Client: The target is an N-acetyltransferase domain-containing protein from a Candidatus Bathyarchaeota archaeon.

Target sequence: MKYPSKWRTEFTTINGVKVVFRPEQPTDTEMLWSMFSTMSKESLTNLLPPFTRNRIENWTEEIDYDELLAIVAVVDEKDSKRIIGTSSLRFELHVAHKHKAELGLTIHDDYQNMGIGTALLNHLLMVARSKKLKKVYLNASATNKRAVHIYKKAGFLIEGKLCKESFVNHRYRDEYRMAILL

Starting binder: MSIDEEIQRAKKFFEDLESEGFGVTSEDREEFFSLFERAMASKDEAEKRELWRQMLRIIFRILL

Backbone model:
């Protein structure tokens, strides 16, 4: 699969931090590990509901960017690169569903509340519009009020409440199915 | 940090996911610890690193 370099872009935070948004590469495994292994428990818990299980196949032999487009957020720290965010659009392949995609997004605790999550979300929505999608959807924990607020501000609407949708931290969680119509 | 320390960090992280109820299946556990035991038994650093990366991919499968 050809690396979709056209989805690379840059964002600069209000306080001058430069962030590169780029498609995930098979060689990102160690930087992703560094990201996830240093996230807080709360942020790991808020990753769920998870992206689809098919995302894992992008890391085995070949990434299929037409099935899953994962975009990472990269910063330079002391002459090294660090992944501090990951996101994805999961494209539906069945003809009845190919007008829509599922969105996932997380930002490392150290870089939250700097506008990076909103910028990455807007970048994914730009990709979705350029692919002529009609709908982008996600699940969010009903108790993650900040995430629900951010998605609503971006134009997502709640389509339903999915009761006892996931089991995390030994508790059942309700989830909102949210979507934006493009 | 040594590769053996990274392997132990991955093991600890996996165990934490399991104990916190992140949906670790019995198949996930079996595959992960098979890789862990092979990595700890190996005397070849390149082999240890490849097994470690495979352990990390199982962790990502659970999280993502």
């Amino acid at each position: 699969m050809k690396y979709p370099s056209k989805w690379r872009t840059e964002f600069t935070t209000i306080n001058g931090v430069k962030v590169v948004f780029r498609p995930e590469q098979p060689t990102d495994t160690e930087m992703l590990w560094s990201m996830f292994s240093t996230m807080s428990k709360e942020s790991l818990t808020n990753l769920l509901p998870p992206f689809t299980r098919n995302r894992i196949e992008n890391w085995t032999e070949e990434i299929d960017y037409d099935e899953l487009l994962a975009i990472v957020a990269v910063v330079d720290e002391k002459d090294s690169k660090r992944i501090i965010g990951t996101s994805s659009l999961r494209f539906e392949l069945h003809v009845a569903h190919k007008h829509k995609a599922e969105l996932g997004l997380t930002i490392h605790d150290d870089y939250q509340n700097m506008g990076i999550g909103t910028a990455l979300l807007n970048h994914l929505l730009m990709v979705a519009r350029s692919k002529k999608l009609k709908k982008v959807y996600l699940n969010a924990s009903a108790t993650n009020k900040r995430a629900v607020h951010i998605y609503k501000k971006a134009g997502f609407l709640i389509e339903g409440k999915l009761c006892k949708e996931s089991f995390v931290n030994h508790r059942y969680r309700d989830e909102y199915r949210m979507a934006i119509l493009l | 940090m040594s590769i053996d320390e990274e392997i132990q960090r991955a093991k600890k992280f996996f165990e934490d996911l399991e104990s916190e109820g992140f949906g670790v299946t019995s198949e996930d556990r079996e595959e992960f610890f098979s890789l862990f035991e092979r990595a700890m038994a190996s005397k070849d650093e390149a082999e240890k690193r490849e097994l470690w990366r495979q352990m990390l991919r199982i962790i990502f499968r659970i999280l993502l």

Consultant: All structures and binding changes here are computed predictions, not laboratory measurements.

Client: Which binds more strongly, the starting design or the E20->M/M40->R variant?

Consultant: The starting design, by prediction. In the binder's first helix, E20 forms a salt bridge with target K41. Methionine gives that up but still rests against K41, adds target L44 and keeps a backbone hydrogen bond to target N169. Position 40, in the second helix, has no lasting target contact either way. These contacts don't settle which change costs more.

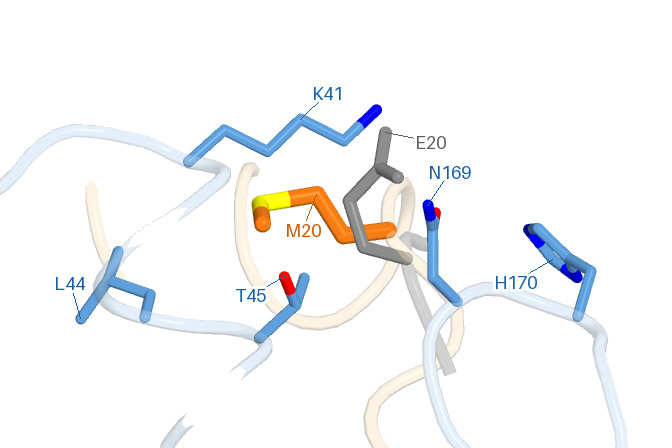
E20->M near target K41, L44 and N169, with the old side chain gray, the new one orange and target residues blue. These views use one predicted model apiece and draw its polar contacts as dashes; only those that persist from model to model count as bonds in the text.

Client: Would E6->I/R53->K strengthen the grip?

Consultant: No, the predicted grip is far weaker, with no reliable binding arrangement. Binder E6 hydrogen-bonds to target W33, which isoleucine's side chain cannot do. Binder R53, in the third helix, pairs with target E30, and lysine keeps that charge with a shorter reach. Neither change can be singled out.

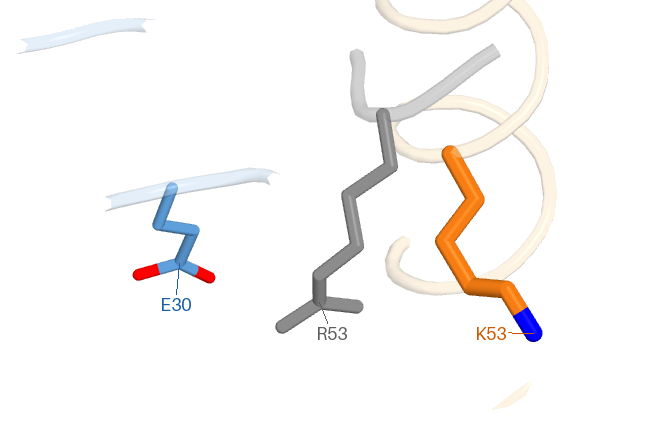
R53->K beside target E30, overlaid on the starting pose.

Client: What's your best estimate for R9->K/F60->M: does it strengthen, weaken or preserve binding?

Consultant: It weakens it greatly, by this estimate, and the binder's placement becomes uncertain. Binder R9 lies against target W33 and hydrogen-bonds to S37, while binder F60 touches target T29, L32, W33, F36 and W59. Lysine lacks arginine's flat tip and methionine lacks the ring, so two contacts around W33 may be disturbed at once.

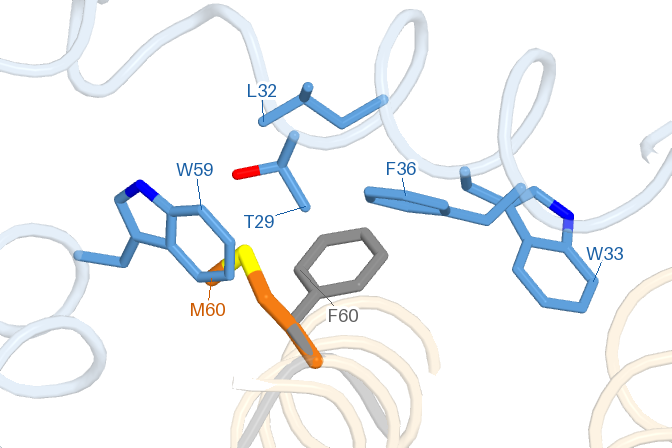
F60->M on the starting pose, among target T29, L32, W33, F36 and W59.

Client: If F13->L/F22->I were built, would it beat the working design?

Consultant: Probably not; it is predicted to fall far short, without a dependable pose. Binder F13 spans target W33, F36, S37 and L44. Binder F22, in the loop after the first helix, meets target L44, T45, L48 and V168. Both replacements stay hydrophobic, but leucine may cover too little, and isoleucine's branch near the backbone may suit the loop poorly.

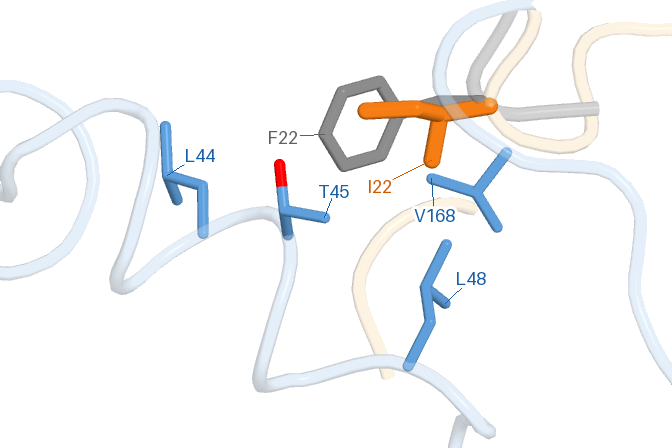
F22->I superimposed on the starting pose, with target L44, T45, L48 and V168.

Client: Will the target be bound less tightly after F13->H/L56->W?

Consultant: Yes, much less tightly in the prediction, which finds no convincing fit. Histidine puts a smaller, polar ring into the largely nonpolar site of binder F13. Binder L56 sits against target T29 and W33, where tryptophan may be too bulky. Either could be responsible.

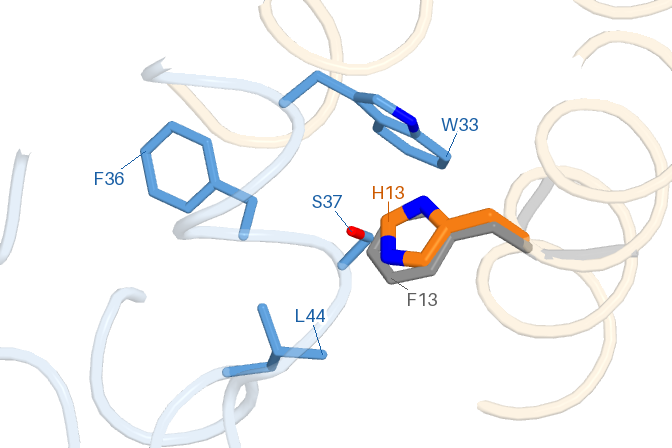
F13->H against target W33, F36, S37 and L44, placed on the starting pose.

Client: What's the likely effect of F13->Y/W52->F?

Consultant: Likely a large loss in predicted binding, with the docking left unresolved. Tyrosine adds a hydroxyl at binder position 13 that may lack room or a partner, and phenylalanine shrinks the ring that binder W52 lays against target E30. The starting design remains the working design.

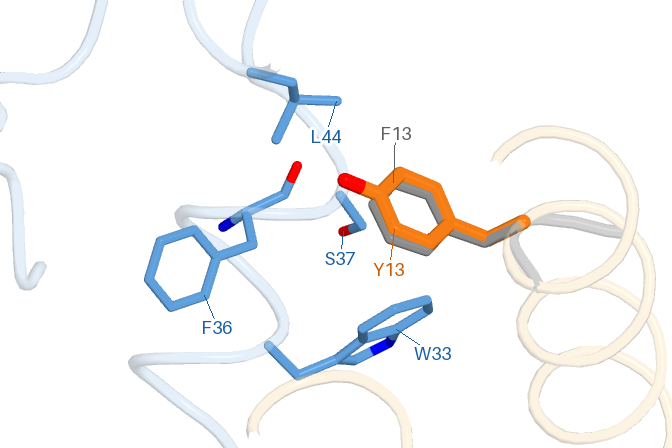
F13->Y overlaid on the starting pose, near target W33, F36, S37 and L44.

Client: How does A10->D/L64->F rank against it?

Consultant: The working design is predicted to bind far more strongly, and the variant has no trustworthy pose. Binder A10 lies against target W33, an awkward place to bury a charge. L64, the binder's C-terminal residue, contacts target F36, F51 and R55 and makes a backbone hydrogen bond with F51. A rigid ring may not fit there.

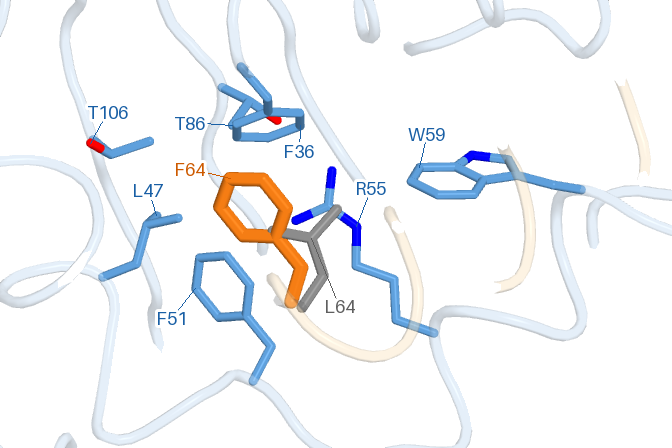
L64->F on the starting pose, with nearby target residues including F36, F51 and R55.

Client: Would G21->I/L64->V improve the binder's hold?

Consultant: No, the modelled hold weakens sharply, and no clear placement emerges. Binder G21 only grazes the target from F167 to H170, but glycine allows loop shapes that isoleucine resists. Valine at binder position 64 may also be too short to keep leucine's contacts.

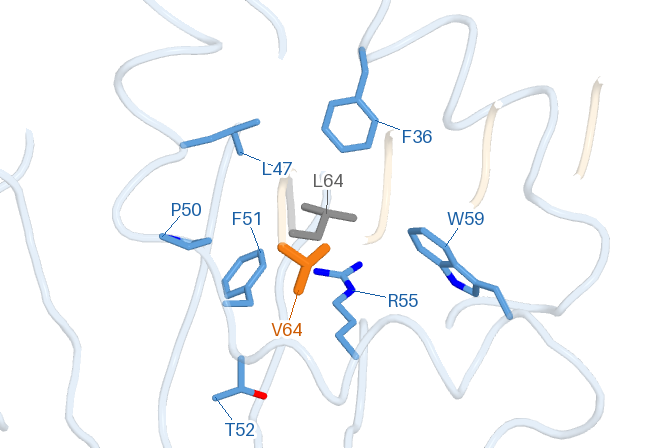
L64->V superimposed on the starting pose, near target F36, F51 and R55.

Client: Do you estimate that R53->I/F60->V strengthens, weakens or preserves binding?

Consultant: It strengthens it, by this estimate, and this variant becomes the working design. Binder I53 rests against target E30 without the salt bridge, and binder V60 keeps only target L32 and F36 of the ring's partners.

The pose also shifts. Binder R57 reaches target T29, binder R61 reaches target W59, and binder G23 gains a backbone hydrogen bond to target R55. Binder E6 and S19 lose their hydrogen bonds to target W33 and H170, and binder E20 sits less closely against target K41. The smaller side chains may let the helix settle better, though neither change is isolated.

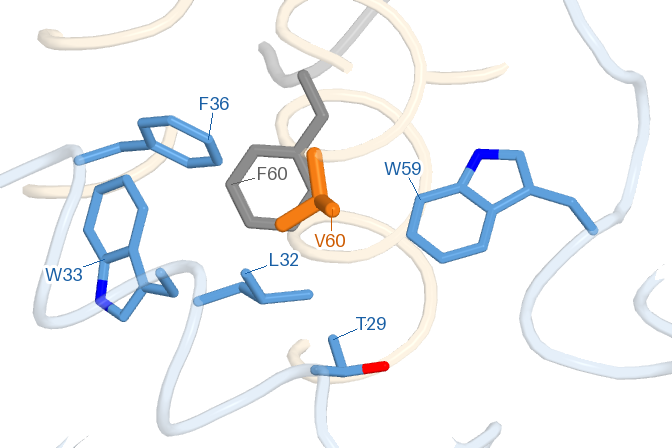
F60->V among target T29, L32, W33, F36 and W59.

Client: Assuming E20->L/F22->M were made, would it outdo that design?

Consultant: Most likely, yes, according to the prediction, so both changes carry forward. Binder L20 trades the salt bridge to target K41 for contact with T45 and N169, plus a backbone hydrogen bond to N169. Binder M22 touches target L44, T45 and L47, where F22 now touched only L44 and L48. Binder G23 loses its hydrogen bond. The charge pair appears dispensable, and a flexible chain may follow this surface better than a ring.

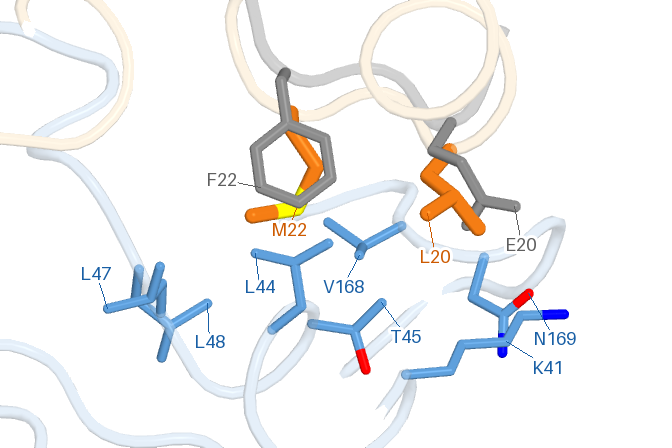
F22->M and E20->L, with target residues including K41, L44, T45, L47 and N169.

Client: Does S19->E/Q54->K leave the target less tightly bound?

Consultant: No, more tightly, as modelled, and the working design takes both changes. Binder S19 only brushes target H170, whereas the longer glutamate lies against it and forms a hydrogen bond. Binder position 54 makes no consistent target contact before or after, and binder R57 picks up target T60. The H170 bond is a plausible source of the gain, though an indirect effect of K54 remains possible.

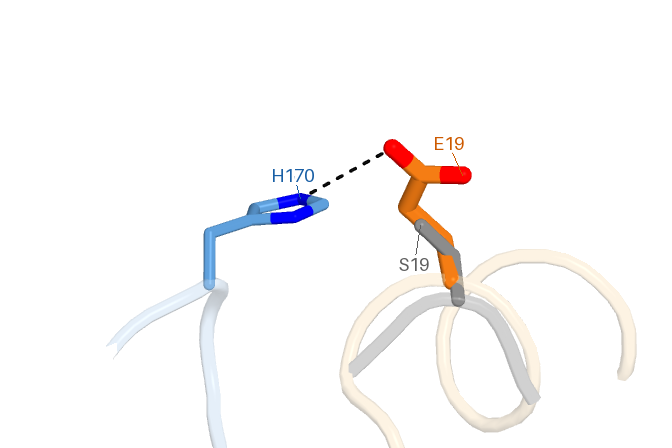
S19->E next to target H170.

Client: What would R9->K/F13->L probably do?

Consultant: Likely a large drop in computed binding. Binder K9 still touches target W33 but loses the hydrogen bond to S37. Binder L13 keeps target W33 and S37 but no longer reaches F36 or L44, and binder E19 draws less close to target H170. This suggests that arginine and phenylalanine together cover the target helix in a way smaller relatives cannot.

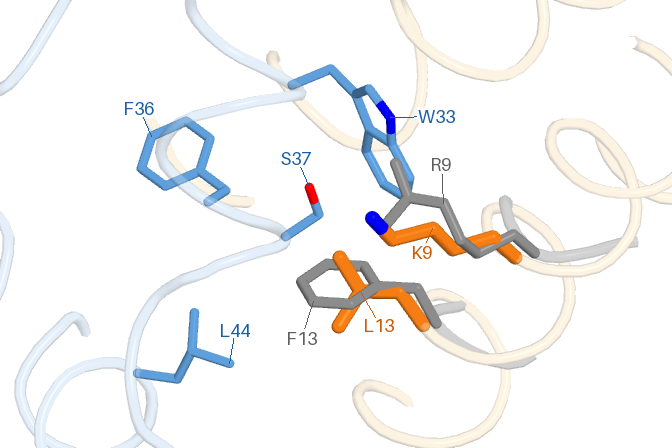
F13->L and R9->K facing target W33, F36, S37 and L44.

Client: Which is the stronger binder, L56->K/L63->R or the working design?

Consultant: The working design, by a wide predicted margin; the variant finds no credible position. Binder L56 contacts target W33, and binder L63 contacts target F36 and L47. Both changes put positive charge against hydrophobic side chains, where shedding water is probably costly.

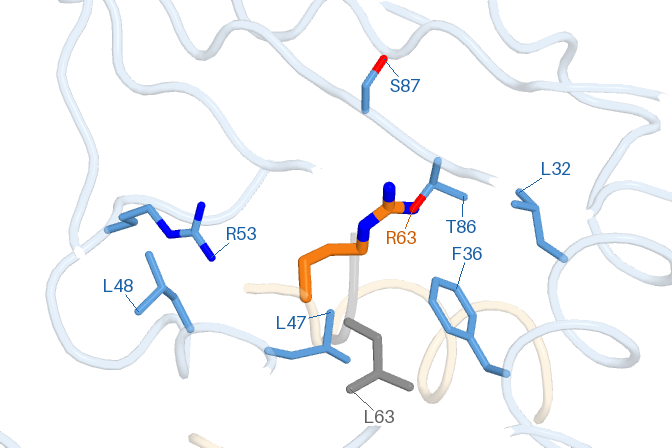
L63->R overlaid on the working design's pose, near target F36, L47 and L48.

Client: Would M22->Q/L64->M tighten the grip?

Consultant: Yes, it is predicted to, and this becomes the working design. Binder M22 rests on target T45 and L47; glutamine instead hydrogen-bonds to the backbone of L44 and T45 and touches V168. Binder L64 by now contacts target F36, W59 and T86; methionine keeps F36 and T86 and exchanges W59 for E24 and L32. Binder L20 and R57 let go of target T45 and T60, respectively. The amide may satisfy exposed backbone groups while methionine threads into the pocket, but their shares can't be separated.

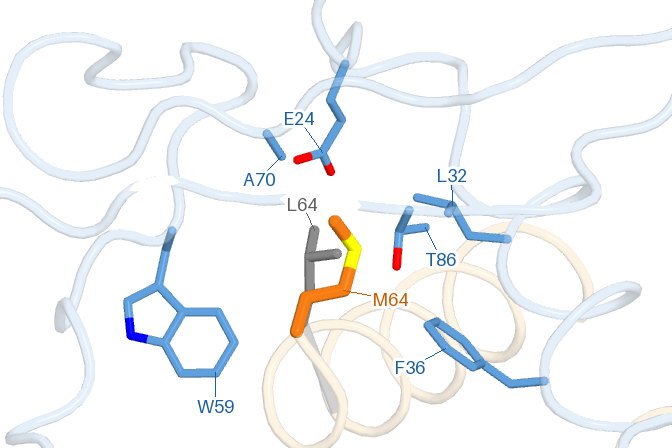
L64->M among target E24, L32, F36, W59 and T86.

Client: And your estimate for D28->F/L63->V: stronger, weaker or preserved?

Consultant: Roughly preserved, by this estimate, so the working design stays. In the binder's second helix, position 28 swaps a salt bridge with target R55 for contact with target I56. Binder V63 keeps target F36 and L47 but loses L48, while binder L17 and L20 gain target L44. The gains and losses may cancel.

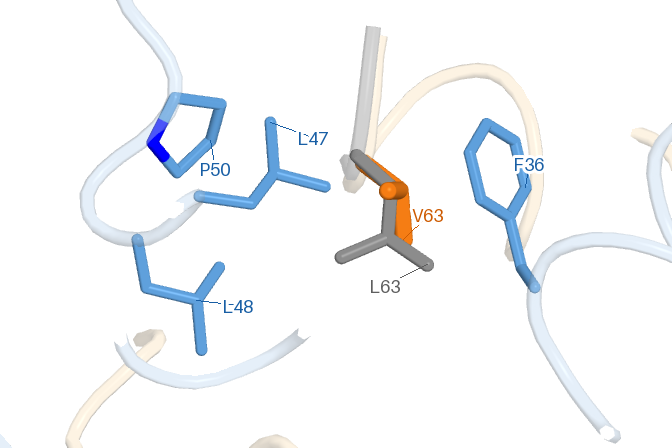
L63->V beside target F36, L47, L48 and P50.

Client: If R9->K/L63->M were built, would it come out ahead?

Consultant: Probably not; its predicted binding falls short. Binder K9 again keeps target W33 without bonding to S37, and binder M63 keeps target F36 and L47 without L48. Since L48 is also lost in the variant that comes out even, the missing hydrogen bond is the likelier cause, though R9->K is never tested alone.

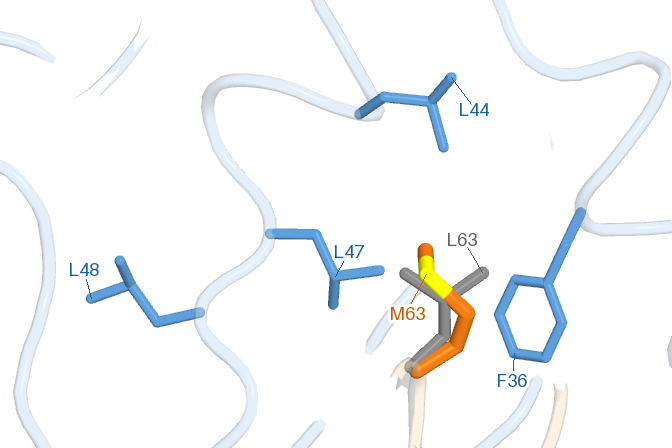
L63->M near target F36, L44, L47 and L48.

Client: Which design is best overall?

Consultant: The one carrying S19->E/E20->L/F22->Q/R53->I/Q54->K/F60->V/L64->M. It is predicted to bind far better than the start, with a confidently modelled interface.

Final binder: MSIDEEIQRAKKFFEDLEELGQGVTSEDREEFFSLFERAMASKDEAEKRELWIKMLRIIVRILM

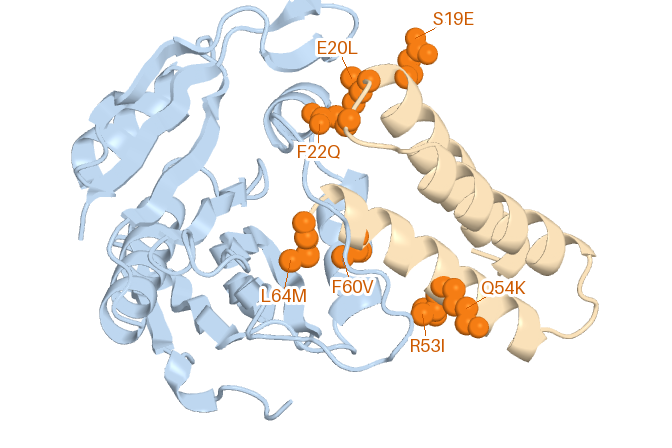
The final complex, with the target pale blue, the binder pale orange and the changed side chains as orange spheres.

Client: So what does this target want from a binder?

Consultant: The predictions favor close, mostly hydrophobic cover of target W33 and F36. From the binder's first helix, that means arginine at 9 to bond with target S37, a small alanine at 10 and phenylalanine at 13. From the third helix and tail, it means aliphatic residues at 56, 59 and 63, a compact valine at 60 and a flexible methionine at 64. Binder W52 and I53 rest against target E30.

Around that core, they favor glutamate at binder position 19 for target H170, leucine at 20 beside target K41 and N169, and glutamine at 22 for the backbone of target L44 and T45. Binder D28 and R61 pair with target R55 and E24, although salt bridges often appear exchangeable here.

The predictions argue against charge at binder positions 10, 56 and 63, lysine at 9, leucine, histidine or tyrosine at 13, isoleucine at 21 or 22, and phenylalanine or valine at 64. Every change comes paired with another, so each preference is an inference.